# Shaping a minibinder against a coral UspA domain

The starting design is an 85-residue minibinder that meets its target with its first helix and fifth strand. The target is a UspA domain-containing protein from Scleractinia, the stony corals. All structures and outcomes here are computed, not measured.

Target sequence: MDEDISRHRIIVLGVDDSEWSEKAFDFFLKHVYVDGDHVIAVHCVEPLHPPVVPAAMASPEWKEHLDKHAKKIKDVETKYEDKGKENRLHMIIKVVAGSEAGAAICKEATNEHASLVVVGSRGAGVVRRTILGSVSSYVVHHAHVPVLVCPKPHSGHH

Starting binder: MSFEEFLAELLESIVKAFLDEDVEFDVEEKDNGDLEVRVKDEDKKDISAKLVIIKRKGNKVLLKVYFRFPGGRRKELEFDLELEE

Modelled complex:
């Protein structure tokens, strides 16, 4: 039976290895999540820089570059897989390498027909001189769906 | 080496780096120009990878590699290449 009997929201969630990302996930789960939501966690990493000469594909430099990217991806993927299972969510993780994170999040939201995009106000690479990080700022200005920006809760001591 | 052979070697190196264990596989070029990984191990047939040329303009190429793993996990790796002329 190929029927869309129970309509569900698709939520695109921007994630990384930062505390901001974890707080955004927690806020979504506590205050925004509706049972049956399908979550797509989008993690964006730096572009790969392949060698332009095929012989260099066997080089230690290329192998090290690949291994570094794979390790970063695995750490975030494992973290959010565990969070999804722990909370019994319908969640998939999409890792995107080579795009600006904000653009990747917006593109995913459009392609998947998301109802909402959720991001933290800052991320792992954010310079503390700004109120919004570059990712959240981009998403707010360019997304074609509602955007929820989650600031870090005021804790005072850490 | 041809562009297609370069892309096949690129895909092979990426797949080897992102798989947790030694998996025997071949890279096949499909009729539409996409490259696909064919896993040889019968108990790992639910692992797949595909390389697609998204856009090519001059010496700049946008590629995407799609991974699918057991349990519905997905990775989509976009690559910007600047080829030598």
């Amino acid at each position: 039976m190929d029927e869309d009997i129970s309509r569900h929201r698709i939520i695109v969630l921007g994630v990384d290895d930062s505390e901001w990302s974890e707080k955004a996930f927690d806020f979504f789960l506590k205050h925004v999540y509706v049972d049956g939501d399908h979550v797509i966690a989008v993690h964006c990493v730096e572009p790969l820089h392949p060698p332009v000469v095929p012989a260099a594909m066997a080089s230690p430099e290329w192998k090290e570059h690949l291994d570094k990217h794979a390790k970063k991806i695995k750490d975030v993927e494992t973290k959010y897989e565990d969070k999804g299972k722990e909370n019994r969510l319908h969640m998939i993780i999409k890792v995107v390498a080579g795009s600006e994170a904000g653009a990747a999040i917006c593109k995913e939201a459009t392609n998947e027909h998301a109802s909402l995009v959720v991001v933290g106000s800052r991320g792992a690479g954010v310079v503390r001189r700004t109120i919004l990080g570059s990712v959240s700022s981009y998403v707010v200005h360019h997304a074609h769906v509602p955007v929820l920006v989650c600031p870090k809760p005021h804790s005072g001591h850490h | 080496m041809s562009f297609e052979e370069f892309l096949a070697e690129l895909l092979e190196s990426i797949v080897k780096a992102f798989l947790d264990e030694d998996v025997e596989f071949d890279v096949e070029e499909k009729d539409n120009g996409d490259l696909e990984v064919r896993v040889k191990d019968e108990d790992k047939k639910d692992i797949s990878a595909k390389l697609v040329i998204i856009k090519r303009k001059g010496n700049k190429v946008l590629l995407k590699v799609y991974f699918r793993f057991p349990g519905g996990r997905r990775k989509e790796l976009e690559f910007d290449l600047e080829l030598e002329e």

Along the binder's helix, F6, L10, I14, A17 and F18 cover a largely nonpolar patch: the target's L48, P50, P54, M57, W62, L66, A70 and I73. The binder's strand pairs with the target's backbone at V95 and A97, flanked by salt bridges.

Each step mutates the current lead, initially this design. Residues belong to the binder unless assigned to the target.

## The strand edge and the helix face

How would E76G change predicted engagement with the target? It weakens engagement. In the strand, E76 forms a salt bridge with target K94 and a backbone hydrogen bond with target V95. Glycine holds neither, and the pose shifts. With no side chain and a flexible backbone, it probably makes a poor strand edge.

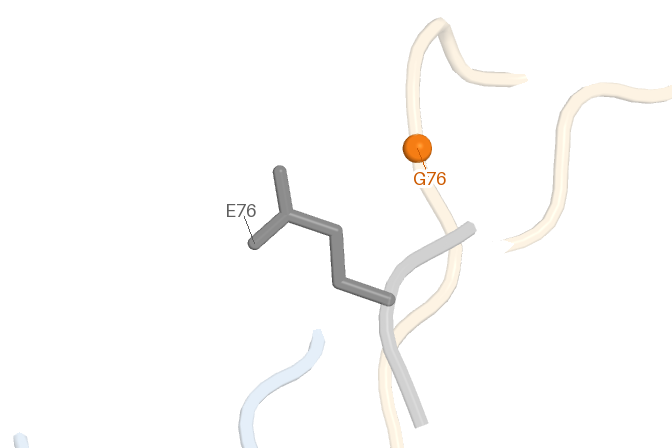
E76G with the old binder laid onto the new pose, in the close-up colours of gray for old, orange for new and blue for target residues, though none is near enough to draw here. Dashes in these pictures mark polar contacts in a single prediction; some don't hold up in repeat predictions, and the text doesn't count them.

Good or bad for predicted binding: L10M, S13W and R73K? Bad. Originally, L10 rests against target P50, M57 and W62, S13 hydrogen-bonds to that tryptophan, and the loop's R73 pairs with target E81. The variant has no reliable placement, so its contacts cannot be read. A bulky W13 may crowd the helix face, but no mutation is isolated.

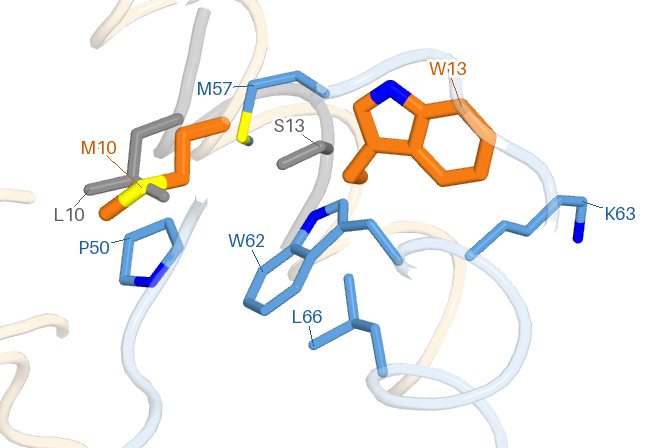
S13W and L10M beside target P50, M57, W62, K63 and L66.

Do F18L, E76R and E78R give better predicted affinity than the current lead has? No, poorer affinity. L18 still reaches target A70 but no longer I73. R76 only grazes target K94 and V95, while R78 keeps its backbone bond to target A97 but sits near target K107. The pose shifts, plausibly because two arginines now face a lysine-flanked edge.

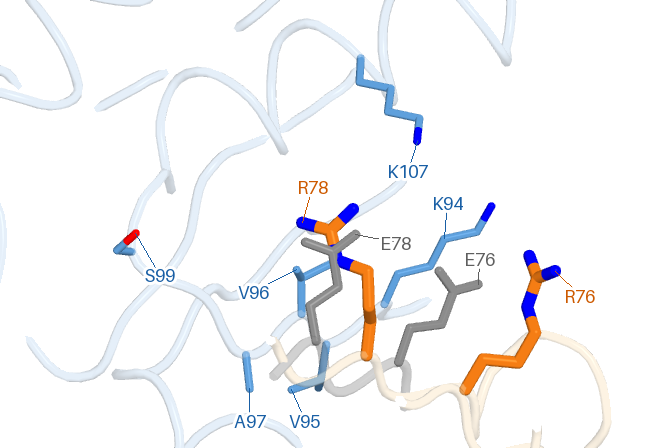
E78R and E76R beside target K94, V95, V96, A97, S99 and K107.

E9K with F18S: keep or toss, on predicted binding? Toss; it worsens. Position 9 is marginal either way, brushing target M57. F18, however, lies against target A70 and I73, and serine makes no lasting contact as the pose moves. Losing that nonpolar cover seems the likelier cause.

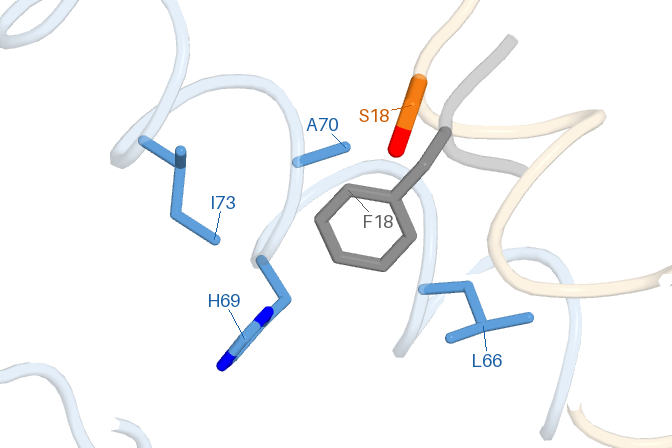
F18S beside target L66, H69, A70 and I73.

After S13F, is the binder expected to bind more or less avidly? Less avidly, it seems. Phenylalanine trades serine's hydrogen bond to target W62 for packing against target M57, K63 and L66. The pose shifts, with L10 leaving target M57 and W62 and F6 leaving target P54. A large ring here apparently gains contacts at its neighbors' expense.

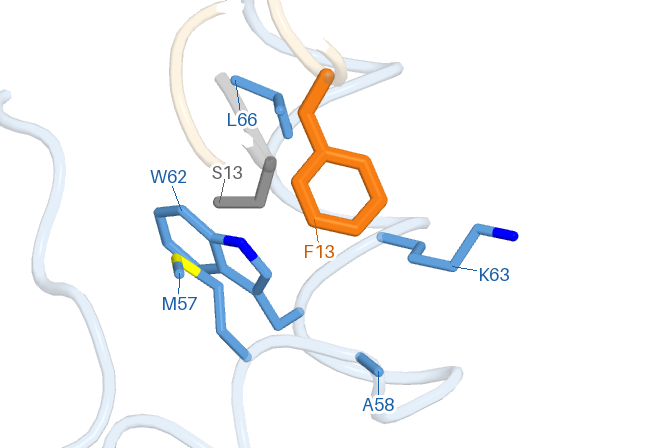
S13F beside target M57, A58, W62, K63 and L66.

What would F6Y, I54V and E78Q do to modelled engagement? They leave it about unchanged, and the starting design remains the lead. F6 lies on target P54 and M57, whereas tyrosine lies on target V52 and M57 and hydrogen-bonds to the backbone of target P51. Q78 loses the bond to target S99 but adds a backbone bond to target V95, which E76 gives up. Position 54 has no stable target contact either way.

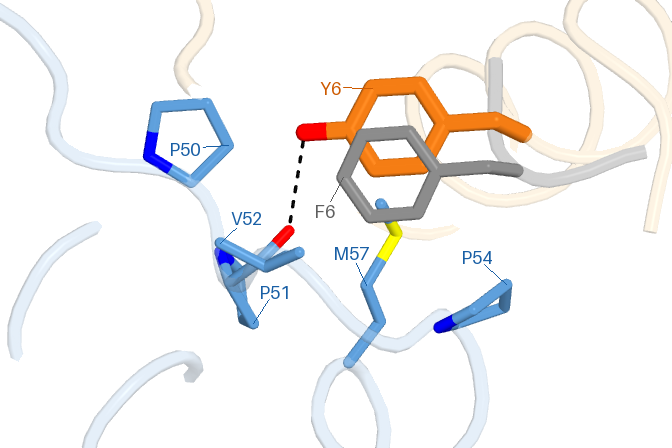
F6Y beside target P50, P51, V52, P54 and M57.

Are F6L, A17P and E76I good or bad for predicted binding? Very bad. No dependable pose emerges. Leucine removes the ring from target P54 and M57, proline threatens the helix where A17 meets target L66, and isoleucine cannot form a salt bridge with target K94. Any of these could contribute.

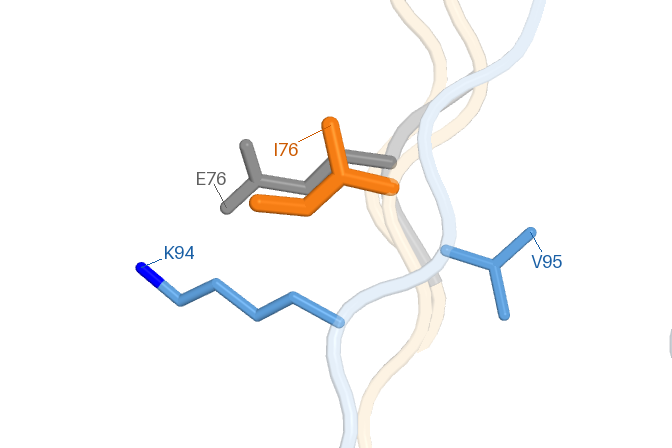
E76I, with the variant laid onto the earlier design's pose, beside target K94 and V95.

## The strand and its flanking loops

Do A17L and R74V improve predicted affinity over the current lead? No, affinity is poorer. L17 meets target L66 just as alanine does, gaining no new partner. In the loop before the strand, valine loses R74's packing against target K94. Either that loss or the extra bulk on the helix could be responsible.

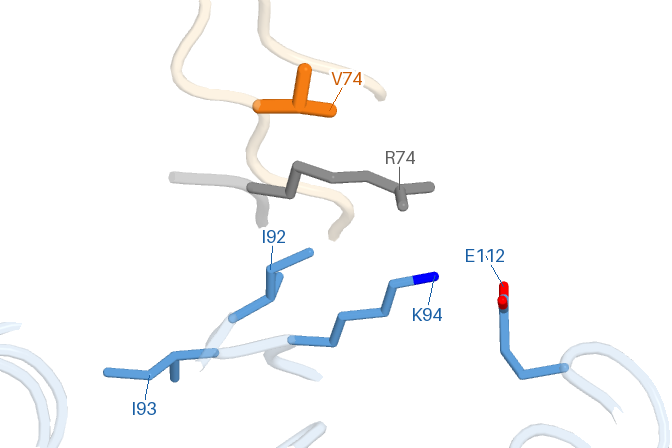
R74V beside target I92, I93, K94 and E112.

Keep or toss E76D with E84A? Toss; predicted binding worsens. Near the binder's tail, A84 settles on target V52, which glutamate only brushes. D76 keeps its charge but loses both the salt bridge to target K94 and the backbone bond to target V95. Being one carbon shorter, aspartate may lack the reach.

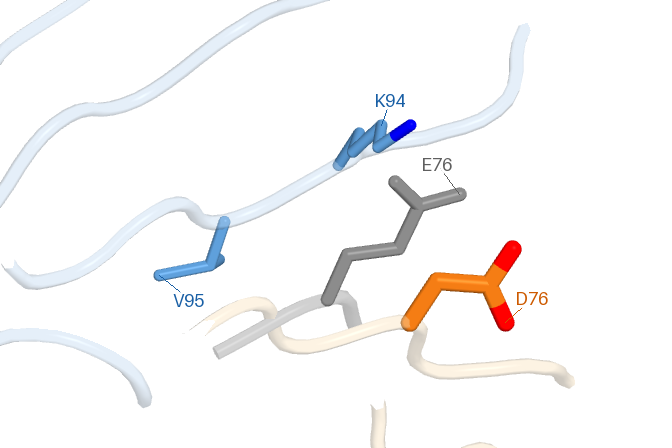
E76D beside target K94 and V95.

With S13A and G72V, is predicted binding more or less avid? More avid, it seems, and this pair becomes the current lead. A13 gives up the hydrogen bond to target W62 and only skims target L66. In the loop, G72 hardly reaches target I92, but valine packs against target E81 and I92 and forms a backbone bond with target I93. A17 and F18 also gain contacts with target K74, as D20 loses its salt bridge there. Valine may extend the strand pairing and alanine may steady the helix, but their shares cannot be separated.

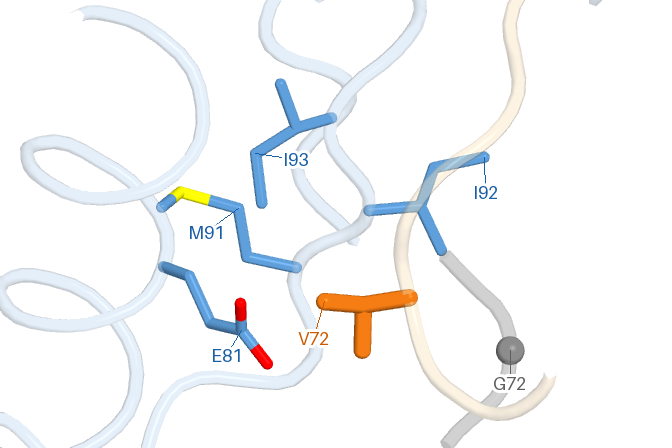
G72V beside target E81, M91, I92 and I93.

How would K75I alter predicted engagement? It weakens engagement sharply. Isoleucine preserves the strand's packing on target V95 but cannot replace the salt bridge to target E77. R73 also loses its links to target T78 and E81. Lysine seems to suit this site by offering both a nonpolar stem and a charged tip.

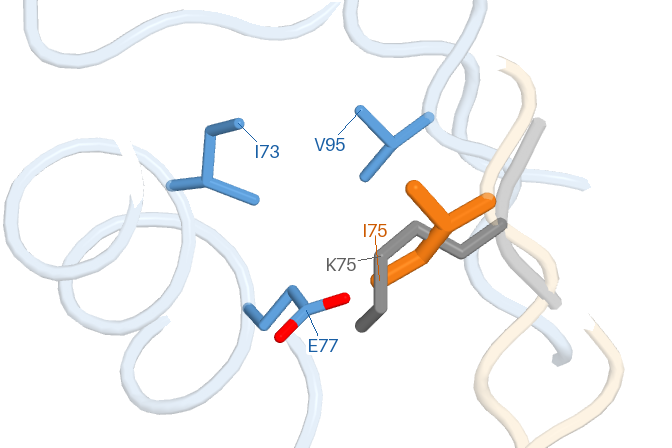
K75I beside target I73, E77 and V95.

## Around the target's proline-rich loop

Good or bad for predicted binding: F79I? Good, and it joins the current lead. In the strand, F79 touches target L48 and P50. Isoleucine keeps only the proline, while I14 on the helix picks up target L48. A compact, beta-branched side chain suits a strand and may let the helix sit closer.

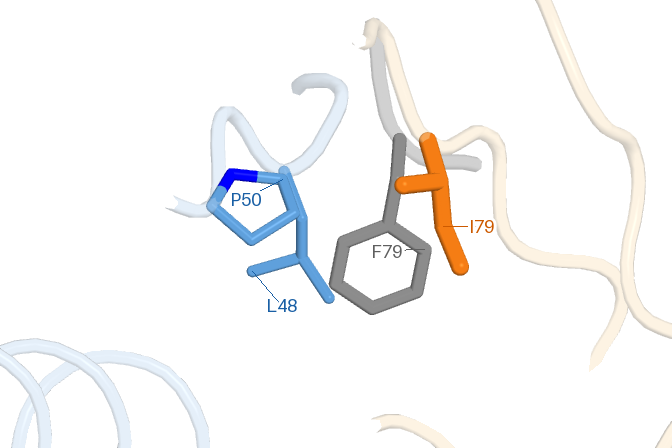
F79I beside target L48 and P50.

Do R74S, I79F and D80Y give better modelled affinity than the current lead has? No, much poorer affinity. S74 loses the backbone bond that R74 now makes with target V95. F79 regains target L48, and Y80 retains aspartate's backbone bond to that leucine and its packing on target H49. Elsewhere, F6 and L81 both leave target V52. Given the previous step, the returning phenylalanine is a reasonable suspect.

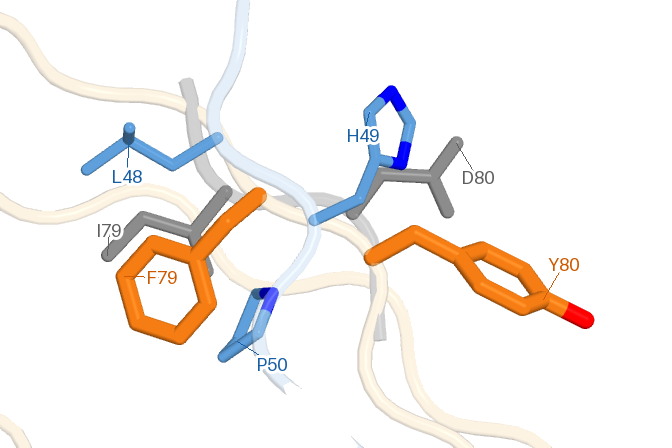
D80Y and I79F beside target L48, H49 and P50.

F6Y, R74S and E78Q: keep or toss? Keep; predicted binding improves, and all three enter the current lead. Y6 retains phenylalanine's packing on target P51, V52 and M57 and adds a hydrogen bond to the backbone of target P51. S74 again only grazes target V95. Q78 loses its packing on target A97 but keeps target P47 and the backbone bond to target L48. K64, in the fourth strand, trades an unfavorable approach to target K107 for a hydrogen bond to the backbone of target A97. No single mutation can be credited, and since F6Y and E78Q appeared in an earlier neutral step, context probably matters.

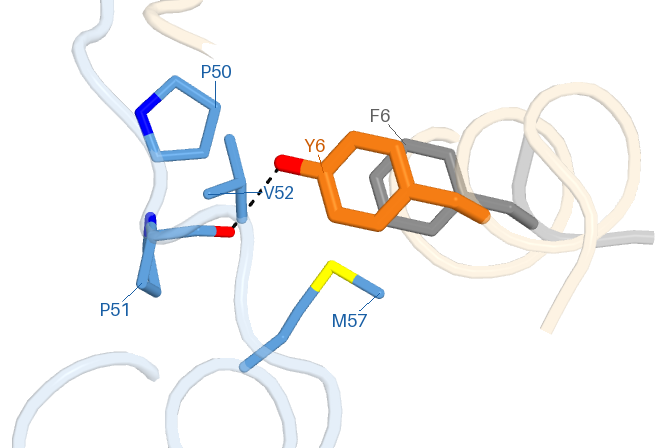
F6Y beside target P50, P51, V52 and M57.

After I53V and I79F, is the binder predicted to bind more or less avidly? Far less avidly, it seems. Position 53, in the third strand, has no lasting target contact with either side chain. F79 leaves target P50 for L48 and A97, Y6 slides from target P51 and V52 to P54, and I14 loses target L66. The ring may be displacing the helix.

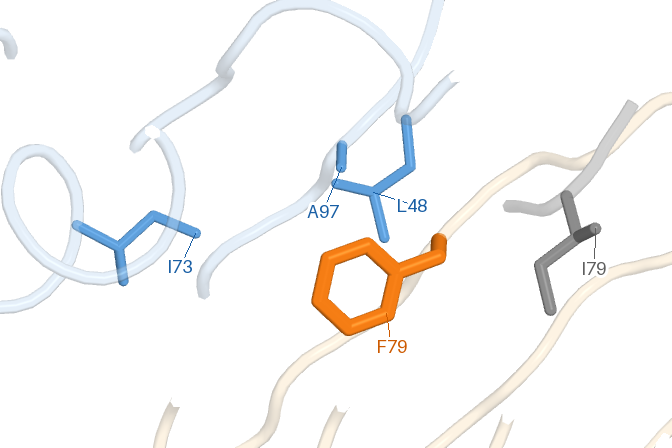
I79F, with the old binder laid onto the new pose, beside target L48, I73 and A97.

How would I79F alone change computed engagement? It weakens engagement greatly. Phenylalanine again swaps target P50 for L48, Y6 makes the same slide, and K64 loses its bond to target A97. This mutation is thus sufficient for a large predicted loss, apparently by disturbing how helix and strand share the target's loop.

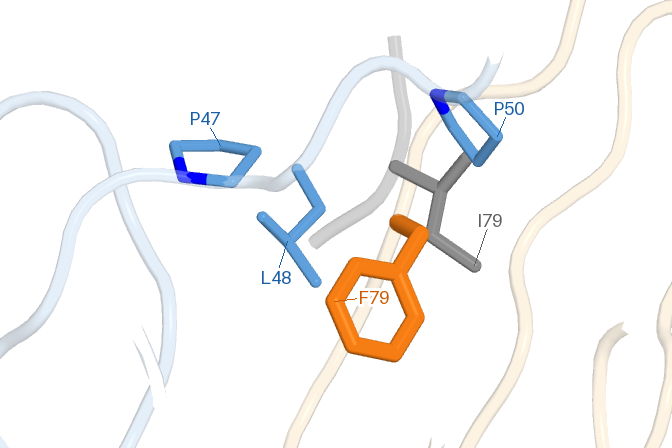
I79F beside target P47, L48 and P50.

## What the target wants

The best design carries F6Y, S13A, G72V, R74S, E78Q and F79I. It is predicted to bind far better than the start, with a confidently modelled interface.

Best binder: MSFEEYLAELLEAIVKAFLDEDVEFDVEEKDNGDLEVRVKDEDKKDISAKLVIIKRKGNKVLLKVYFRFPGVRSKELQIDLELEE

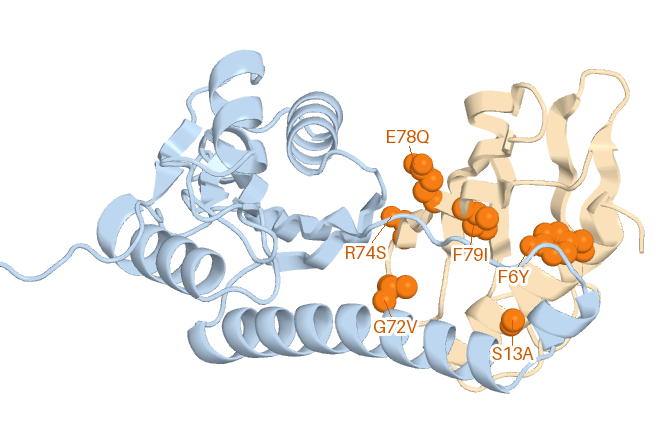
The whole final complex, with the target pale blue, the binder pale orange and side chains that differ from the start as orange spheres.

The predictions favor a nonpolar helix face, with L10, I14 and F18 covering the target's patch from L48 to I73. Tyrosine fits position 6, where it can both pack and bond to the backbone of target P51. Positions 13 and 17 appear best kept small, and 18 large, although only 13 was mutated alone. Valine at 72 arrived with a gain, but it holds no steady target contact in the best design.

Along the strand, the predictions favor lysine at 75, facing target E77, and isoleucine at 79, against target P50. Glutamate is preferred at 76, where every variant that replaced it fared worse. In the best design its backbone pairs with target V95 and A97, while those of Q78 and D80 pair with target L48, and L81 and L83 cover target V52.

The clearest things to avoid are phenylalanine at 13 or 79, glycine at 76 and the loss of lysine at 75. On weaker evidence from combined mutations, the predictions also disfavor proline within the helix and arginines facing the target's K94 and K107.